The target is 30S ribosomal protein S8 from Halobacteriales, part of the small ribosomal subunit. The site spans helices and neighbouring loops, where acidic and basic patches lie alongside exposed hydrophobic side chains.

Target sequence: MDDQAIKNEIVYAMVRKRITGGNKKQVTTIVGMPLPSHLEGRGKALIDDLVQDGVVERYGGGHRANVRLSSLDAGVAYLRANDGEVPFGFE

Starting antibody Fv: VH: QITLKESGPTLVKPTQTLTLTCTFSGFSPSTKFHRDSWIRQPPGKALEWLALITPEGFDNNNPSLKSRLTVTKDTSKNQVVLTMTNMDPVDTATYYCARIEGIPAFNYWGQGTLVTVSS VL: DIQMTQSPSSLSTSVGDRVTITCRASQGIERFLAWYQQKPGKAPKLLIYEASYLYSGVASRFSGSGSGTDFTFTISSLQPEDVATYFCQQDWDYPYTFGQGTKLEIK

Computed backbone of the complex, before any changes:
């Protein structure tokens, strides 16, 4: 399973559930939504890449940090740029 | 048109492992994204979602089945395979494969196969 | 797990009548809900997705509405071929879950 596919699945889930603006979720919730349990650890690590890319924003520190998309548009753009599936209703 | 067909044994003894194969045929040129699931229905009862797998191989299973489930995908054969261990008479059901493609709902279903678990 | 509770469990009514079936989710699921029709010995057939979108090829007498936790499925004028069991299903969270079904019959 390549890292880009894991990142795409995370962003897909965040766009689909509109995790943006005032809607923030813990990292554990975000990776647990779309990923099988054996990939959750890798998913947590890849949140750092998504933050570095600017598509995800982290709030708070440590293991209880919350995250959101920078915007829905940023999430959709990320998926298109990385050959990911765009959720229904966001084309 | 995409068509789905379940195949495998129709009678299984308690404690045995069930293997079911869903074979996809036909043509769907409009999208490369889909999510395939196994769903079962005991006679006269509600549908129960068992597992899902994506084209990339991301799988999710129903936690109520205590990790008895394995779902795998063979893209070279256009097949999705369900393996379910330690079968019990309560697992007697019609097993369907189904696909979500293009819209967020199960728009394609196989005909189903009845699996009876009996000694 | 998100429980989906349908009402009524069964319904018997006349050709031409308006039929209403409700589905309640145990938590908010926005519009992440589909309705299926199932006839004896057959696989389910998709009717409605995203609470209110009519699937391609489905008759216009079928409709759906609602969001959040409370959803309604309507047949505007019951036809003989609509005798079936109807299920709602949520795709908000895994595991996906179905309502227990509503068996629809003609008097």
């Amino acid at each position: 399973m390549d890292d880009q596919a894991i990142k795409n699945e995370i962003v897909y889930a965040m766009v689909r559930k509109r995790i943006t603006g005032g809607n923030k979720k813990q990292v554990t919730t975000i990776v647990g939504m779309p990923l099988p349990s054996h990939l959750e650890g890798r998913g947590k690590a890849l949140i750092d890449d998504l933050v570095q890319d600017g598509v995800v924003e982290r709030y708070g520190g440590g293991h209880r940090a919350n995250v959101r998309l920078s915007s829905l548009d940023a999430g959709v753009a990320y998926l298109r740029a990385n050959d990911g599936e765009v959720p229904f209703g966001f084309e | 048109q995409i068509t789905l067909k379940e195949s495998g044994p129709t009678l299984v003894k308690p404690t045995q492992t069930l293997t079911l194969t869903c074979t996809f045929s036909g043509f769907s040129p409009s999208t490369k994204f889909h999510r395939d699931s196994w769903i079962r229905q005991p006679p006269g009862k509600a549908l129960e979602w068992l597992a899902l797998i994506t084209p990339e191989g991301f799988d999710n299973n129903n936690p109520s089945l205590k990790s008895r489930l394995t779902v795998t995908k063979d893209t070279s054969k256009n097949q999705v395979v369900l393996t379910m261990t330690n079968m019990d008479p309560v697992d007697t059901a019609t097993y369907y494969c189904a696909r979500i493609e293009g819209i967020p709902a199960f728009n394609y279903w196989g005909q189903g196969t009845l699996v009876t678990v009996s000694s | 797990d998100i429980q989906m509770t349908q009402s009524p469990s069964s319904l018997s009514t006349s050709v031409g009548d308006r039929v209403t079936i409700t589905c309640r989710a145990s938590q908010g699921i926005e519009r992440f809900l589909a309705w299926y029709q199932q006839k004896p010995g057959k696989a389910p057939k998709l009717l409605i997705y995203e609470a209110s979108y009519l699937y391609s090829g489905v008759a216009s007498r079928f409709s759906g509405s609602g969001s959040g936790t409370d959803f309604t499925f309507t047949i505007s004028s019951l036809q003989p071929e609509d005798v079936a069991t109807y299920f709602c299903q949520q795709d908000w969270d895994y595991p996906y879950t179905f309502g227990q079904g509503t068996k629809l019959e003609i008097k």

Numbering runs sequentially along each chain rather than by an antibody scheme. All structures and binding effects here are computer predictions, not laboratory measurements.

Each mutant is made from and compared with the reference, meaning the best design so far, initially the starting Fv.

Heavy-chain Phe33 to His with heavy-chain Pro104 to Glu ranks far lower. In CDR-H1, histidine keeps the ring's contact with target Glu85 but loses Gly84. In CDR-H3, glutamate still meets target Phe88 and adds a hydrogen bond to Tyr12 and a salt bridge to Arg16. Burying a charge or losing proline's rigidity may outweigh those gains.

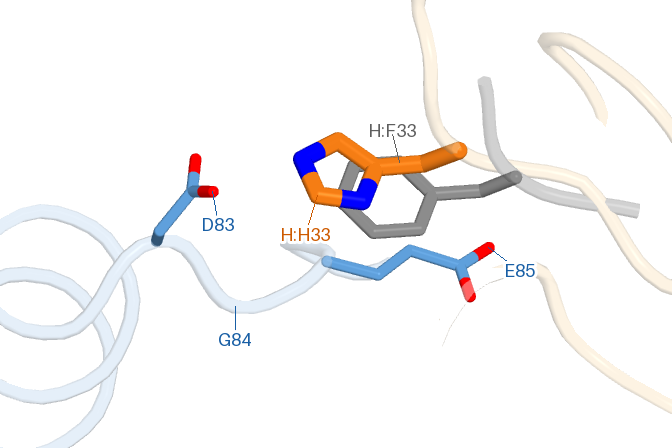
Heavy-chain Phe33 to His, with the old side chain gray, the new one orange, and target Asp83, Gly84 and Glu85 blue. The close-ups each come from a single predicted structure, whose polar contacts are dashed; the text follows the consensus of the predictions, so the two can differ.

Heavy-chain Phe33 to Gln plus heavy-chain Phe58 to His is predicted to impair binding severely. In the reference, Phe58 of CDR-H2 covers a largely hydrophobic target patch including Ala5, Ile6, Leu35 and Leu39. The mutant cannot be placed reliably, perhaps because two nonpolar contact residues become polar at once.

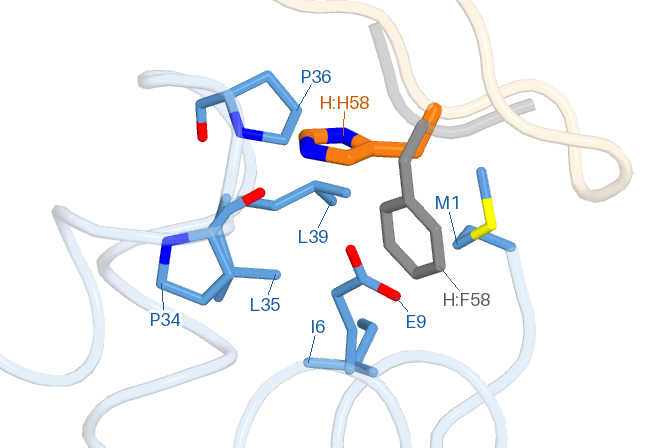
Heavy-chain Phe58 to His, overlaid on the reference pose, with target Ile6, Glu9, Leu35 and Leu39.

With heavy-chain Phe33 to Arg and light-chain Trp92 to Asp, predicted affinity is lower. Arginine still lies against target Gly84 and Glu85. In CDR-L3, aspartate replaces tryptophan's packing against target Lys17 with a salt bridge, but neighbouring light-chain Asp93 loses its own bridge to that lysine. Either mutation could be responsible.

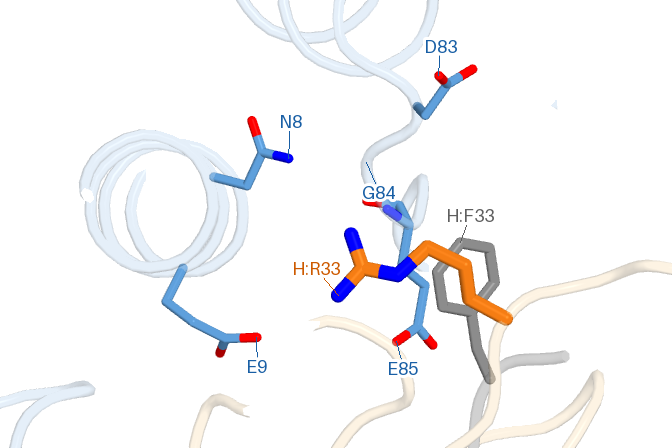
Heavy-chain Phe33 to Arg near target Asp83, Gly84 and Glu85.

Heavy-chain Arg35 to Phe with heavy-chain Asp59 to Gly is expected to reduce affinity sharply. Arg35 bridges target Glu9 and Glu85 and rests against Tyr12, whereas Asp59 only grazes target Pro36. The mutant's placement is uncertain, but removing the positive charge between two carboxylates seems the likelier problem.

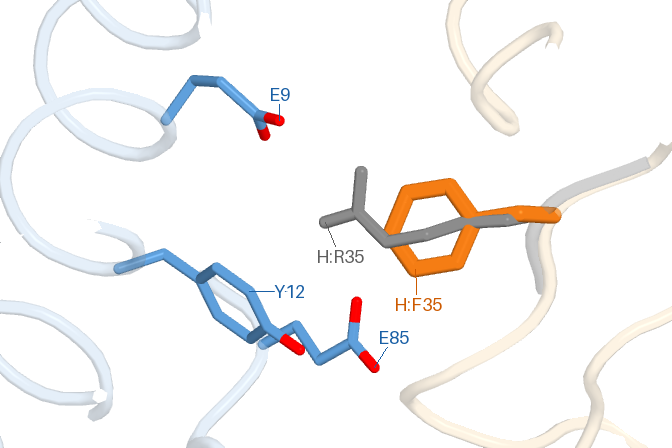
Heavy-chain Arg35 to Phe, overlaid on the reference pose, with target Glu9, Tyr12 and Glu85.

Heavy-chain Lys32 to Tyr with light-chain Asp93 to Glu ranks about level, so the reference stays. Their respective salt bridges to target Asp83 and Lys17 disappear. Those pairs may be worth little, or may be offset by new contacts from heavy-chain Asn60 to target Pro36 and from the light-chain Trp92 backbone to target Arg16.

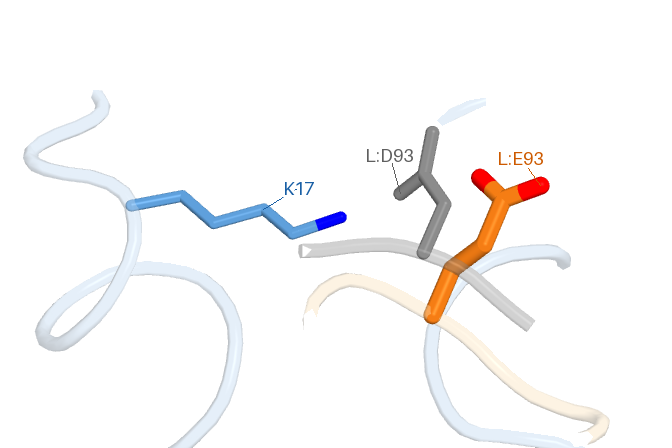
Light-chain Asp93 to Glu beside target Lys17.

Heavy-chain Ile103 to Val plus heavy-chain Pro104 to Leu ranks far lower. In the reference, the proline sits against target Phe88, which the isoleucine only brushes. No dependable complex emerges for the mutant. Both replacements remain hydrophobic, so the trouble may be CDR-H3 shape, which proline constrains.

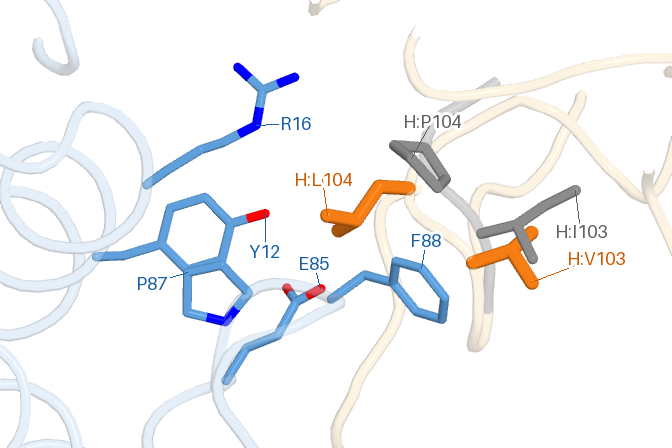
Heavy-chain Ile103 to Val and Pro104 to Leu, with target Tyr12, Arg16 and Phe88.

Light-chain Phe32 to Ile with light-chain Asp93 to Asn is predicted to impair binding. Isoleucine hardly reaches target Arg16, where the CDR-L1 ring offered a flat surface suited to arginine. Asparagine turns the salt bridge with target Lys17 into a hydrogen bond, and heavy-chain Phe58 loses contact with target Leu35.

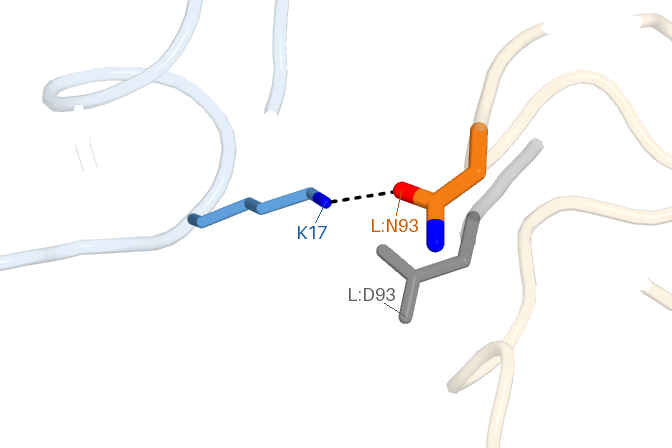
Light-chain Asp93 to Asn beside target Lys17.

For heavy-chain Asn60 to Arg with heavy-chain Pro104 to Ile, predicted affinity is much lower. Arginine extends along a target loop that asparagine only skimmed, hydrogen bonding to the backbone of Met33 and Pro34. Isoleucine meets target Arg16 instead of Phe88. Replacing Pro104 again accompanies a large drop, which suggests the proline matters, although it is never changed alone.

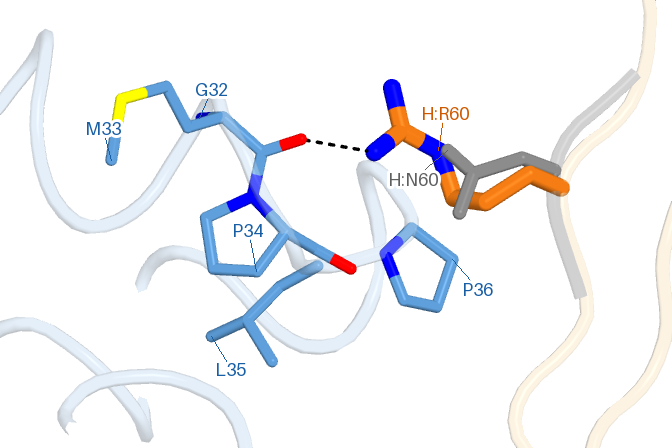
Heavy-chain Asn60 to Arg along target Gly32 through Pro36.

Heavy-chain Gly102 to Glu with light-chain Phe32 to Gln ranks lower. Position 102 stays marginal to target Phe88. Glutamine hydrogen bonds to target Arg16, as does the light-chain Trp92 backbone, but the aromatic packing is gone. That trade may be unfavourable, or CDR-H3 may need glycine's flexibility.

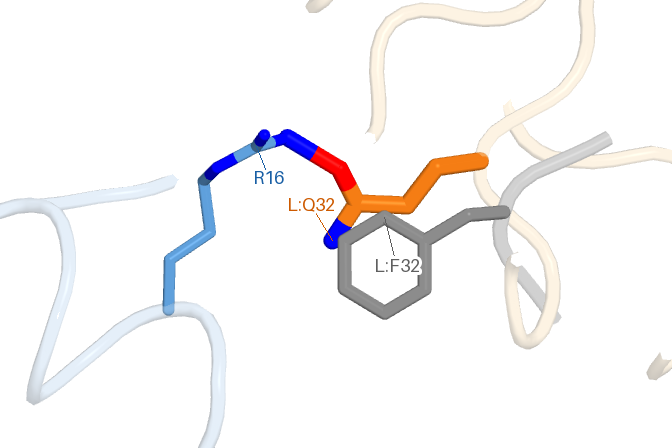
Light-chain Phe32 to Gln beside target Arg16.

Pairing heavy-chain Phe33 to Asn with light-chain Asp91 to Ser is expected to reduce affinity. The small asparagine makes only glancing contact with target Glu85 and Val86. Serine keeps the backbone hydrogen bond to target Arg16 but cannot form aspartate's salt bridge, so both packing and charge pairing suffer.

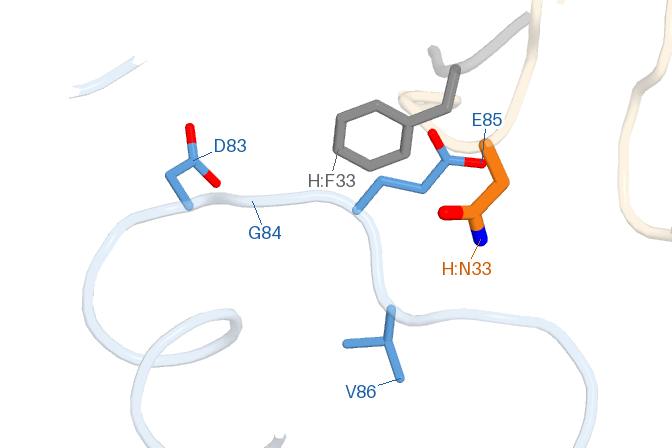
Heavy-chain Phe33 to Asn beside target Asp83 through Val86.

Heavy-chain Asp59 to Ala with light-chain Trp92 to Asp ranks higher and becomes the reference. Asp92 again forms a salt bridge with target Lys17 while keeping the backbone hydrogen bond. Ala59 remains at the fringe of target Pro36. Elsewhere, heavy-chain Thr54 hydrogen bonds to target Glu9 as heavy-chain Arg35 loses its bridge there. Asp92 also appeared in a lower-ranked mutant, so the accompanying mutation seems to matter.

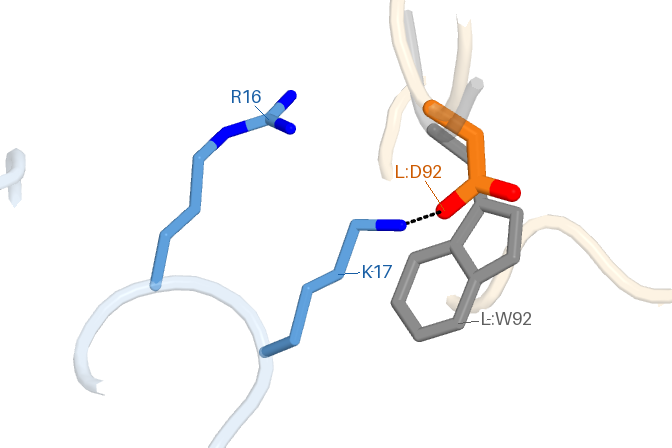
Light-chain Trp92 to Asp with target Arg16 and Lys17.

Heavy-chain Pro55 to Tyr plus light-chain Glu30 to Asp is predicted to improve binding, and both carry forward. The old residues lightly touch target Glu85 and Lys17 respectively, and neither replacement holds a consistent contact, so direct interactions do not explain the gain. CDR-H2 may settle differently: heavy-chain Asn60 now hydrogen bonds to the target Pro34 backbone, and heavy-chain Arg35 regains target Glu9 as heavy-chain Thr54 releases it.

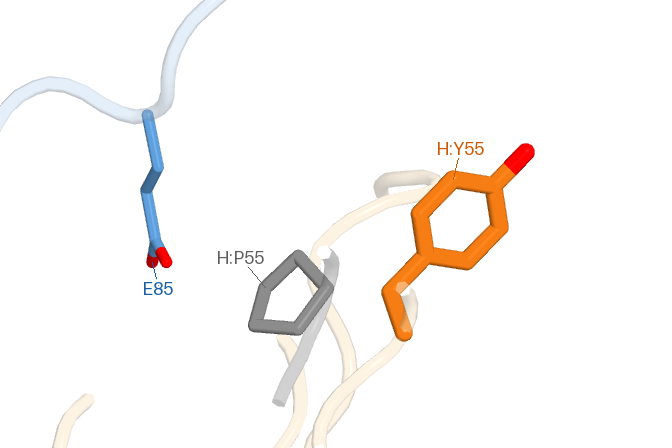
Heavy-chain Pro55 to Tyr near target Glu85.

Heavy-chain His34 to Tyr with heavy-chain Phe58 to Ile is expected to enhance affinity, making this mutant the reference. Position 34 has no lasting target contact either way. Isoleucine keeps target Ala5, Ile6 and Glu9, gains Leu35, and gives up Met1, Pro36 and Leu39, so a compact hydrophobe appears sufficient. Heavy-chain Tyr55 also now lies against target Glu85 and hydrogen bonds to its backbone. The two mutations' contributions cannot be separated.

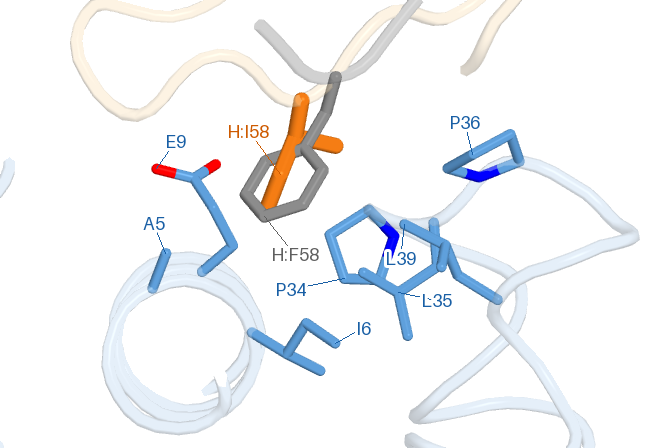
Heavy-chain Phe58 to Ile with target Ala5, Ile6, Glu9 and Leu35.

Heavy-chain Lys32 to Leu with light-chain Tyr53 to Asn leaves predicted affinity essentially unchanged, and neither is kept. The bridge to target Asp83 again vanishes without evident cost. Light-chain positions 53 and 50 lose their packing against target Phe88, while heavy-chain Ile103 gains contact there and may compensate.

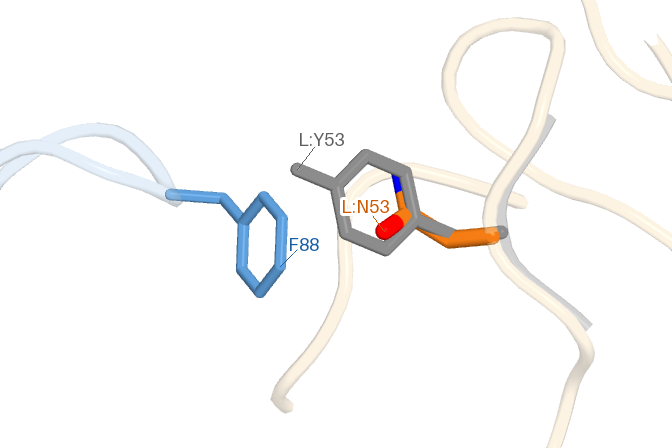
Light-chain Tyr53 to Asn beside target Phe88.

Heavy-chain Arg35 to Gln with light-chain Phe32 to Glu ranks far lower. The mutant has no trustworthy binding geometry to inspect. Glutamine cannot reproduce the salt bridges to target Glu9 and Glu85, and glutamate, despite its complementary charge, lacks the ring that lay against target Arg16 and Lys17.

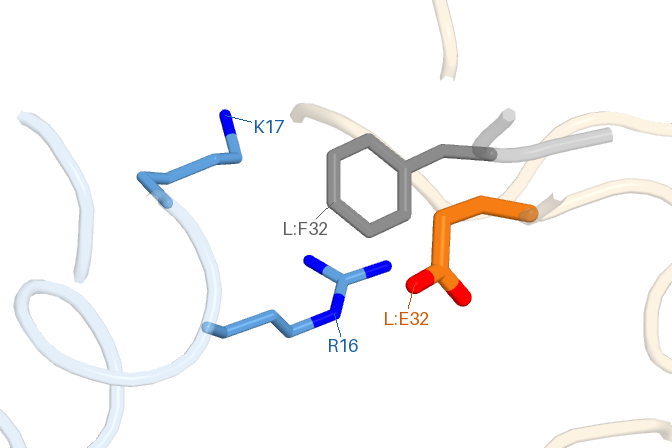
Light-chain Phe32 to Glu with target Arg16 and Lys17.

The best design overall carries heavy-chain His34 to Tyr, Pro55 to Tyr, Phe58 to Ile and Asp59 to Ala, plus light-chain Glu30 to Asp and Trp92 to Asp. It ranks far higher than the start, and its interface is predicted with confidence.

Its sequence: VH: QITLKESGPTLVKPTQTLTLTCTFSGFSPSTKFYRDSWIRQPPGKALEWLALITYEGIANNNPSLKSRLTVTKDTSKNQVVLTMTNMDPVDTATYYCARIEGIPAFNYWGQGTLVTVSS VL: DIQMTQSPSSLSTSVGDRVTITCRASQGIDRFLAWYQQKPGKAPKLLIYEASYLYSGVASRFSGSGSGTDFTFTISSLQPEDVATYFCQQDDDYPYTFGQGTKLEIK

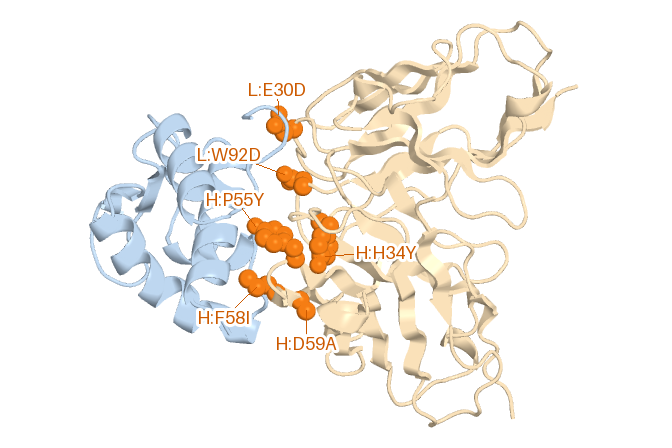
The whole final complex, with the target pale blue, the binder pale orange and side chains that differ from the start as orange spheres.

For this target, the predictions favor matched charges supported by nonpolar packing. On the heavy chain, that means arginine at 35 between target Glu9 and Glu85, phenylalanine at 33 against target Gly84 and Glu85, a hydrophobe such as isoleucine at 58 by target Ile6 and Leu35, and proline at 104 against target Phe88. Heavy-chain Tyr55 and Asn60 add hydrogen bonds to the target backbone. On the light chain, a ring at 32 and aspartates at 91 and 92 suit target Arg16 and Lys17.

Because the mutations come in pairs, these assignments are inferences. Heavy-chain Lys32 and light-chain Tyr53 look replaceable. The predictions argue against neutralizing heavy-chain Arg35, replacing heavy-chain Pro104, or making heavy-chain 33, heavy-chain 58 or light-chain 32 polar, even when a new hydrogen bond is on offer.